The target is a ribosomal protein eL8/eL30/eS12/Gadd45 domain-containing protein from Alicyclobacillaceae: MYQRVKKQQRRTVGTSSTLRAIERDRISEVYIARDVDRHVLNPVIAICKEKGVKINWVDCQGALGAACGMKLATSTVGFLRDDV

The starting binder is an antibody Fv, numbered sequentially along each chain: VH: EVQLVESGGGLVQPGGSLRLSCAASGFTINTYYMHWVRQAPGKGLEWVASILLRYGFTSYADSVKGRFTISADTSKNTAYLQMNSLRAEDTAVYYCARDRNSALVPRGDGTGMDYWGQGTLVTVSS VL: DIQMTQSPSSLSASVGDRVTITCRASQSVLNDLAWYQQKPGKAPKLLIYSATKLQSGVPSRFSGSRSGTDFTLTISSLQPEDFATYYCQQDFGDYTFGQGTKVEIK

This is the structural model for those sequences.
């Protein structure tokens, strides 16, 4: 799970940038950490369902942030589509 | 015709509060990102906050997190910026702006803020 | 954090000159870059969206281009009404403006 995130350089990191990219139809799939308050995740879940974006759940935001090479945790990572 | 009209600016003491309004007409704010952008006298543009009400999404510049709250009221087609714990460095003209893209229509090609209000001046001074 | 480095901070040019203003993003922002014109006492006006696309009602002498993380606004033949300050802005991450370029007409 985290190995795919480590290998993927064409991505968005963080809820804000990922939401915008989903809205713009640029995201093929997302990775969302389970250890985040549901009210933070609900907007991302809703737009993913509406746009048909696959959600991959991971255990914790600390490990997800580390998989992206970040010092800080992140709740959400989006993989950019190949054709963008 | 799309129009944005800001109001609520004025003179306020440091530590005070002020609420700005952005009345929108010609479109429904629910499905657009709405933005607040400020410009201190003689300075450049600085993004402050954004809201996409359809999904309940808000975001803030680090300089205002914890002090400012963006909100909207769809029944009045109006966005708001609640500004608390105001500081001298918050002195600026505050613009309301609409994102070019709507959340209801697929977007692959659009960024930018295509409609802006006239701005409302906030002065934070003793 | 995505930083936008805009250059030059100011320039002077004559009517008819070709003017070039650049922005560099600190990381890839795809084509999520806009250019704005602002005249004194007025709100900004969108000129270019998606790095290269001309906003409706904007004269064709304005154009935008991208090479990797470098973005350019070009005014092919400067007119007297083009005296203004120009800003780039990315919205791939948050919303970051460059510091602006003031264009003065000689």
């Amino acid at each position: 799970m985290y190995q795919r995130v480590k290998k993927q350089q064409r991505r968005t990191v963080g809820t804000s940038s990922t939401l915008r990219a989903i809205e713009r139809d640029r995201i093929s799939e997302v990775y969302i950490a389970r250890d985040v308050d549901r009210h933070v995740l609900n907007p991302v879940i809703a737009i993913c369902k509406e746009k048909g974006v696959k959600i991959n759940w991971v255990d914790c935001q600390g490990a997800l942030g580390a998989a992206c090479g970040m010092k800080l945790a992140t709740s959400t990572v989006g993989f950019l589509r190949d054709d963008v | 015709e799309v129009q944005l009209v800001e109001s609520g600016g004025g003179l306020v003491q440091p530590g005070g509060s002020l609420r700005l309004s952005c009345a929108a007409s010609g479109f429904t704010i629910n499905t657009y990102y709405m933005h607040w952008v400020r410009q201190a006298p003689g300075k450049g543009l600085e993004w402050v906050a954004s809201i996409l009400l359809r999904y309940g999404f808000t975001s803030y510049a680090d300089s205002v997190k914890g002090r400012f709250t963006i909100s909207a009221d769809t029944s009045k087609n109006t966005a708001y910026l609640q500004m608390n714990s105001l500081r001298a460095e918050d002195t600026a003209v505050y613009y309301c702006a609409r994102d070019r893209n709507s959340a209801l229509v697929p977007r692959g090609d659009g960024t930018g803020m295509d409609y802006w209000g006239q701005g409302t001046l906030v002065t934070v001074s003793s | 954090d995505i930083q936008m480095t805009q250059s030059p901070s100011s320039l002077s040019a004559s009517v008819g000159d070709r003017v070039t203003i650049t922005c560099r993003a600190s990381q890839s922002v795809l084509n999520d870059l806009a250019w704005y014109q602002q005249k004194p006492g007025k709100a900004p006006k969108l000129l270019i969206y998606s790095a290269t696309k001309l906003q409706s009602g904007v004269p064709s002498r304005f154009s935008g281009s991208r090479s990797g993380t470098d973005f350019t606004l070009t005014i092919s033949s400067l007119q007297p009404e083009d005296f203004a300050t120009y800003y780039c802005q990315q919205d791939f991450g948050d919303y970051t403006f460059g510091q602006g370029t003031k264009v003065e007409i000689k």

The site is mostly helical. Target R20, E23, R24, D25 and R26 form a charged, mainly basic patch, while L19, P43, A46 and I47 offer a nonpolar surface bordered by T15, S16, S17 and E50. The light chain meets the arginines with aspartates, and the heavy chain lays aromatic rings over the nonpolar part. All structures and binding outcomes here are computed, and none has been measured.

The first mutant is heavy F57Y + heavy N101D + heavy G108L + light F92R, and its predicted hold on the target is far weaker than the starting design's. Originally, heavy F57 rests on target S16 and L19, light F92 rests on target T12, and heavy N101 and G108 skim the charged patch. The mutant has no reliable pose. An extra arginine may be unwelcome near a basic surface, but no single substitution can be blamed.

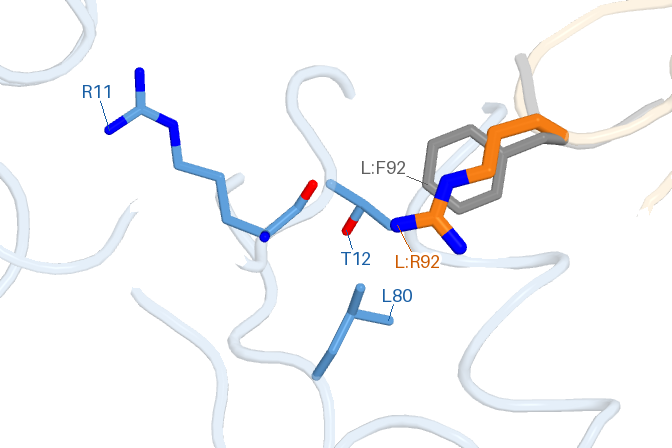
Light F92R is overlaid on the earlier pose near target R11, T12 and L80, with the old side chain gray, the new one orange and target residues blue. Dashes in these pictures mark polar contacts in a single prediction; the description keeps to bonds found in a majority of the models.

With light D32Y, the Fv is predicted to bind much more loosely. This CDR-L1 aspartate forms salt bridges with target R24 and R26. The tyrosine version cannot be placed with confidence, most likely because a bulky neutral ring is no replacement for a carboxylate between arginines.

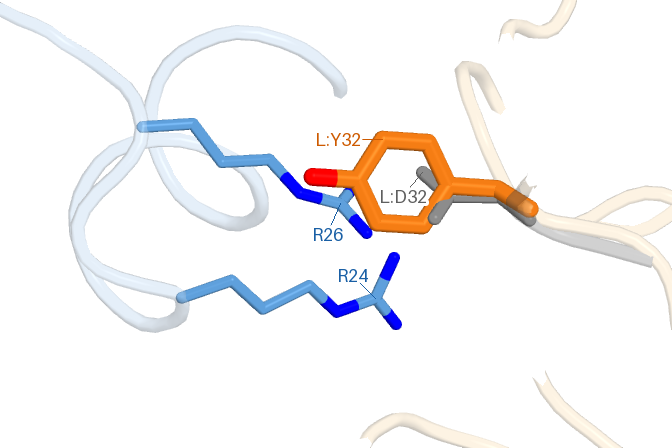
Light D32Y is overlaid on the earlier pose beside target R24 and R26.

With heavy R54N + light F92I in place, predicted binding falls sharply. Heavy R54 in CDR-H2 pairs with target E50, and asparagine has neither its charge nor its reach. Isoleucine meanwhile replaces the ring lying against target T12. Either change could matter, and no dependable complex emerges to tell them apart.

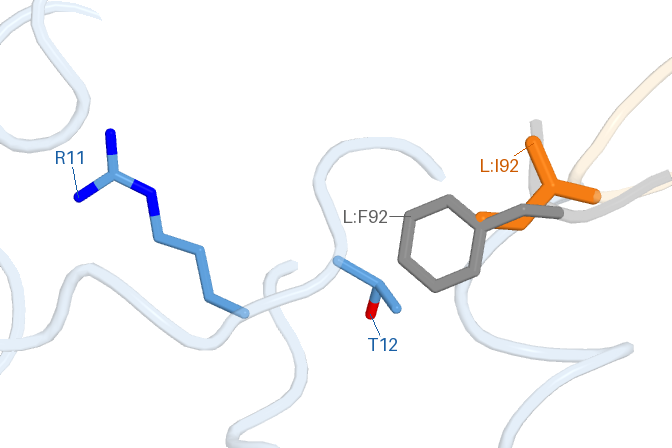
Light F92I is shown with target R11 and T12.

Heavy Y33K + light D91E strongly disfavors binding in the model. Heavy Y33 in CDR-H1 lies against target R20 and E23, while light D91 in CDR-L3 holds target R20 and R24 through its backbone and forms a salt bridge with R24. The new contacts are uncertain. Lysine may repel R20, and glutamate may put the same charge as aspartate too far out.

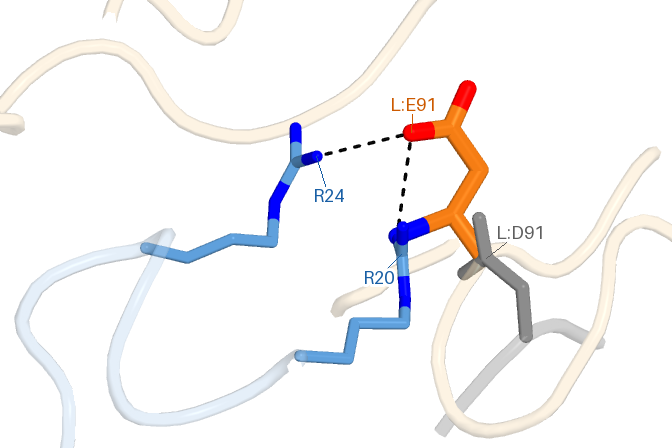
Light D91E is shown with target R20 and R24.

In heavy F57L + light G93S, the computed interaction is weaker than in the current lead, still the starting design. Leucine keeps the contact with target L19 but gives up packing against S16. Serine only grazes target S17 and R20, where glycine made a backbone hydrogen bond to R20. Elsewhere, heavy Y33 gains a hydrogen bond to target E23 as heavy A103 loses one, and heavy Y55 reaches target L19, apparently without making up the difference.

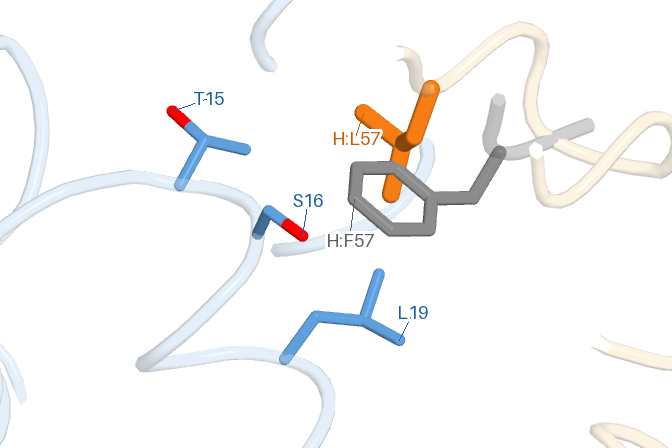
Heavy F57L is shown with target T15, S16 and L19.

Given heavy Y33L + heavy S59K, the antibody is expected to bind far less tightly. Leucine removes the ring against target R20 and E23, and lysine puts a long cation where a small serine brushed target S16. Lost packing and crowding are both plausible, though there is no convincing pose to check them against.

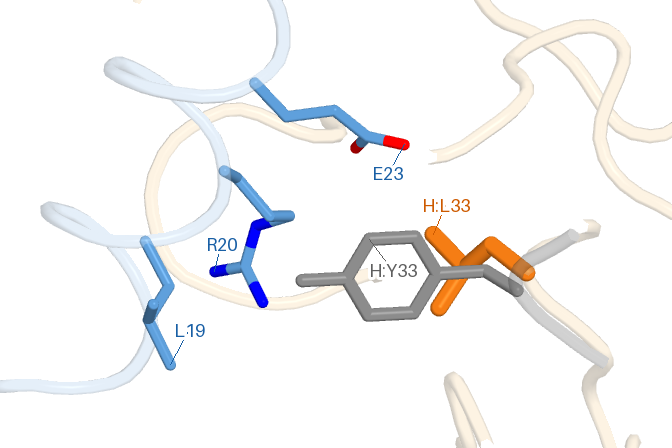
Heavy Y33L is overlaid on the earlier pose beside target L19, R20 and E23.

With light G93T alone, predicted binding drops. The fate of the backbone hydrogen bond to target R20 is unclear, since the complex is poorly defined. A side chain that branches so close to the backbone may fit this part of CDR-L3 badly.

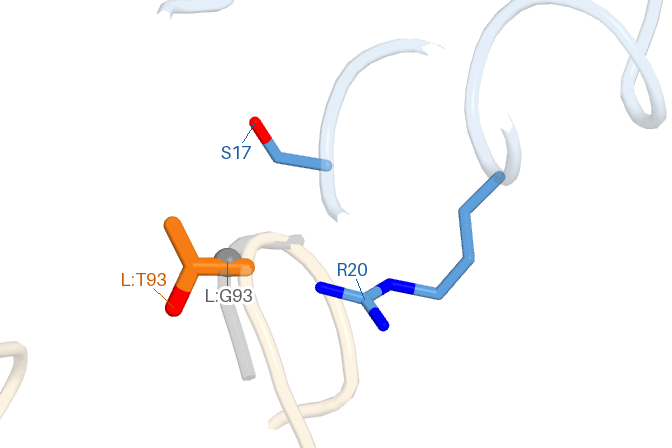
Light G93T is shown with target S17 and R20.

Heavy R54N + heavy F57W + heavy R107V + light F92M weighs heavily against modelled binding. It removes the charge facing target E50, enlarges the ring on S16 and L19, and replaces the ring on T12. Heavy R107 bonds to target D25 through its backbone, which valine could in principle do too. Without a trustworthy pose, the cause remains open.

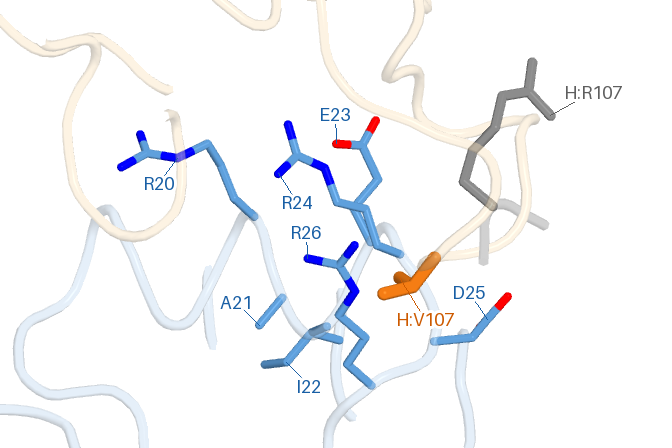
Heavy R107V is overlaid on the earlier pose beside target residues R20 through R26.

In the light G93N mutant, the predicted association is far stronger, and it becomes the current lead. Asparagine settles against target S17 in place of glycine's backbone bond to R20. Its amide may have a reach and polarity that suit this serine better than the shorter serine and threonine side chains do. However, heavy A103 loses its bond to target E23 and light Y95 its packing against target R20, so the contacts do not fully explain so large a gain.

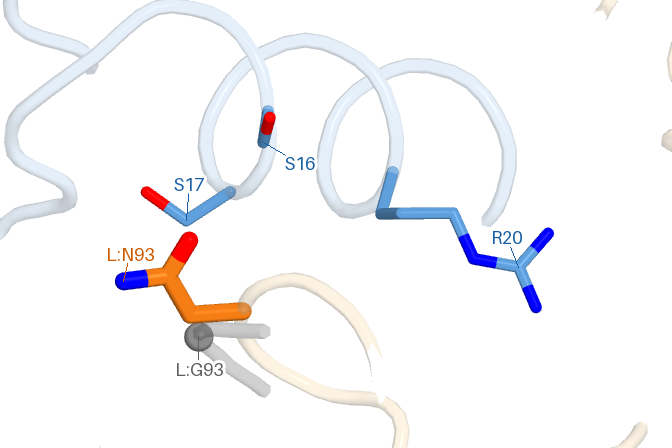
Light G93N is shown with target S16, S17 and R20.

Once heavy Y33W is added, the Fv is predicted to bind about as before, and the lead is unchanged. The indole keeps the contacts with target R20 and E23, extends to L19 and hydrogen-bonds to E23. Light Y95 also returns to target R20, but heavy G110 loses a backbone bond to target R24. The gains and the loss may simply cancel.

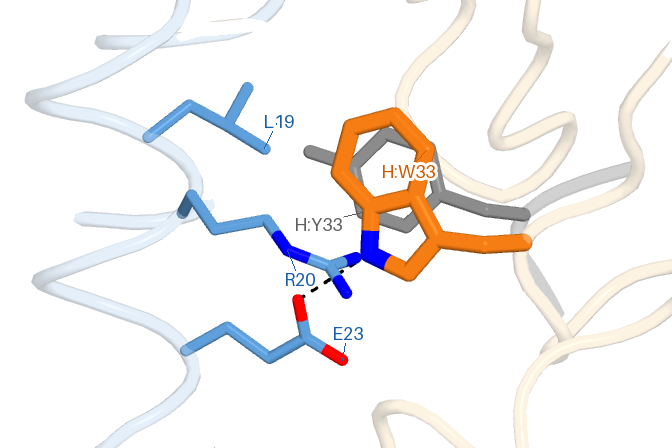
Heavy Y33W is shown with target L19, R20 and E23.

With heavy G108Y, computed binding falls steeply. This CDR-H3 glycine sits just at the edge of target E23 and R24, and the mutant finds no clear docking position. The loop probably lacks room for a ring here, or needs glycine's flexibility, which would also fit the earlier mutant containing heavy G108L.

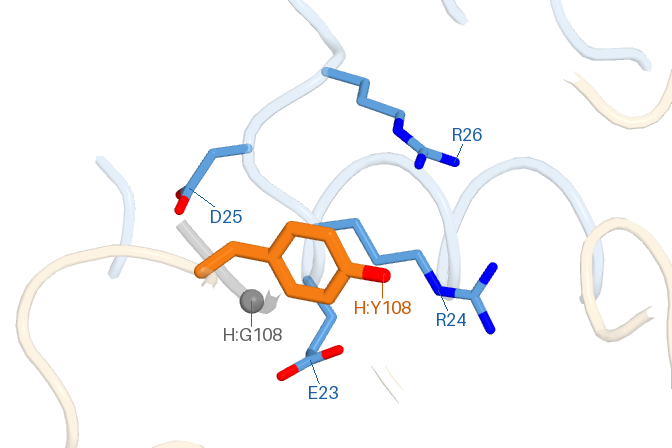
Heavy G108Y is shown with target E23, R24, D25 and R26.

Heavy Y33W + heavy V105S + heavy G110N + light F92T favors predicted binding, and all four join light N93 in the current lead. Tryptophan again covers target L19, R20 and E23 and bonds to E23. Heavy N110 hydrogen-bonds to target E23 and R24, where glycine offered only a backbone bond to R24. Heavy T111 also gains a bond to target R24, and the light D91 backbone one to R20.

The other two substitutions give up contact. Heavy S105 loses valine's faint touch on target E23 and K51, and light T92 leaves target T12 to skim S17, R20 and R26. Since tryptophan alone was neutral, the richer polar network is an attractive explanation, but its contribution is not isolated.

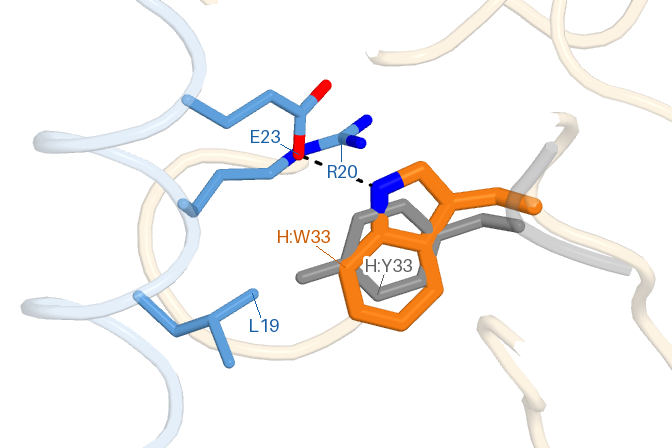
Heavy Y33W is shown in this combination with target L19, R20 and E23.

In heavy Y55I + heavy F57W + light D91V + light N93L, the modelled interaction is far weaker than in the current lead. There, heavy Y55 covers target P43, A46 and I47 and bonds to E50, while heavy F57 fits against target T15, S16, L19 and P43. Light D91 pairs with target R20 and R24, and light N93 meets target S17. The mutant has no credible pose, plausibly because it strips polar groups from across the interface while reshaping the aromatic packing.

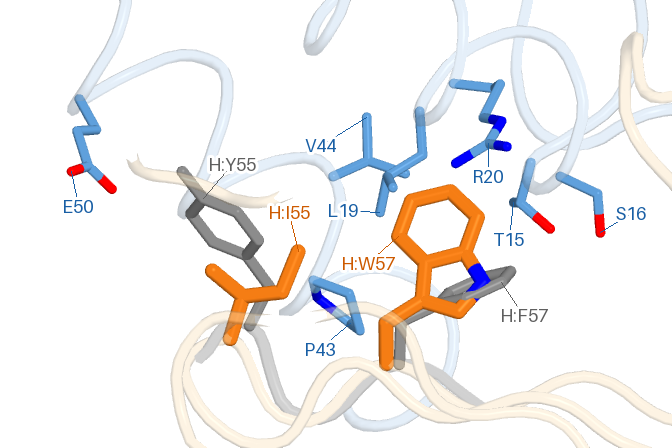
Heavy F57W and Y55I are overlaid on the earlier pose near target T15, S16, L19, R20, P43, V44 and E50.

With light D91Y alone, the antibody is expected to bind much more loosely. Tyrosine lies against target R24 and makes a backbone bond to it, but the salt bridges to R20 and R24 are gone. Light D94 and Y95 take up target R20 as heavy D99 releases it, and heavy S59 loses its bond to target S16. Packing seems a poor substitute for a negative charge here.

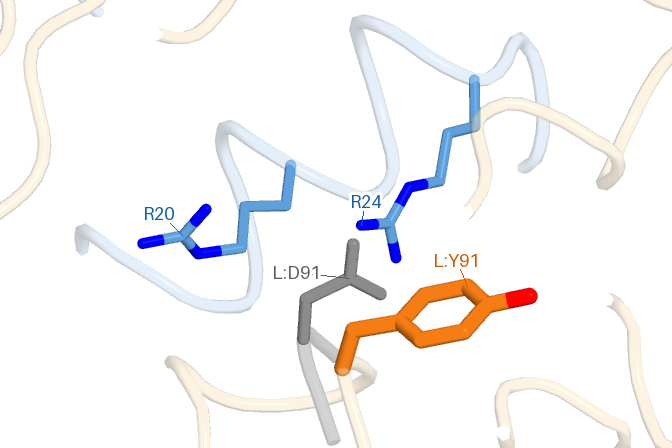
Light D91Y is shown with target R20 and R24.

With heavy D99G + heavy P106K in place, predicted binding rises, and both are kept. Heavy D99 formed a salt bridge with target R20 but also sat close to target E23, a like charge. Glycine makes no lasting contact, so both the attraction and the repulsion go. Lysine just reaches target D25, where proline had no steady partner, and light D32 gains packing against target R24. Relief of repulsion or a reshaped CDR-H3 could be responsible, and the two substitutions cannot be separated.

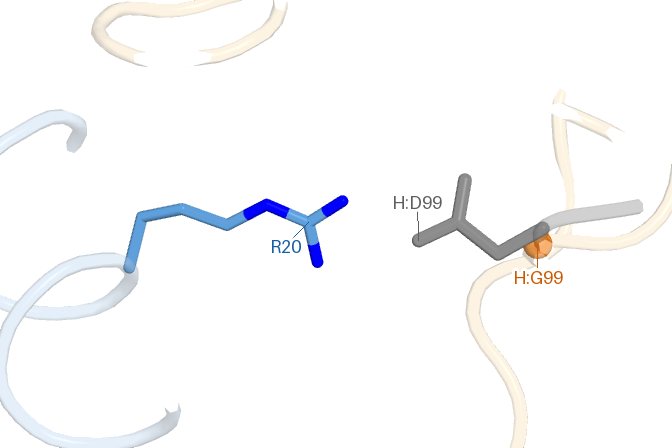
Heavy D99G is shown with target R20.

The best design overall carries heavy Y33W + D99G + V105S + P106K + G110N and light F92T + G93N. Its interface is confidently modelled, and it is predicted to bind far better than the start: VH: EVQLVESGGGLVQPGGSLRLSCAASGFTINTYWMHWVRQAPGKGLEWVASILLRYGFTSYADSVKGRFTISADTSKNTAYLQMNSLRAEDTAVYYCARGRNSALSKRGDNTGMDYWGQGTLVTVSS VL: DIQMTQSPSSLSASVGDRVTITCRASQSVLNDLAWYQQKPGKAPKLLIYSATKLQSGVPSRFSGSRSGTDFTLTISSLQPEDFATYYCQQDTNDYTFGQGTKVEIK

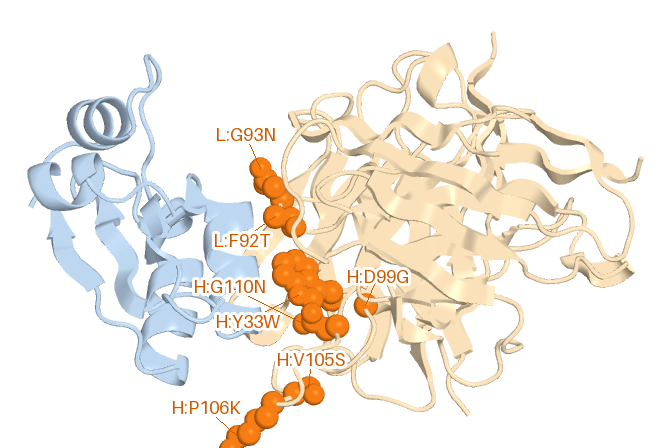
The final complex has the target in pale blue and the binder in pale orange, with side chains that differ from the start as orange spheres.

For this target, the predictions favor aspartates at light 32 and 91 to hold target R20, R24 and R26, and an arginine at heavy 54 opposite target E50. They favor aromatic rings at heavy 33, 55 and 57 over the surface around target L19 and P43, with either tyrosine or tryptophan serving at 33. Asparagine at light 93, against target S17, is the clearest single gain. Asparagine at heavy 110 and removal of the heavy 99 acid near target E23 are supported only in combination. The things to avoid are trading the light-chain aspartates for neutral rings, threonine at light 93 and bulk at heavy 108. Replacing the heavy-chain aromatics with non-aromatic side chains, or giving up heavy R54, also looks unfavorable, though those changes only ever appear alongside others.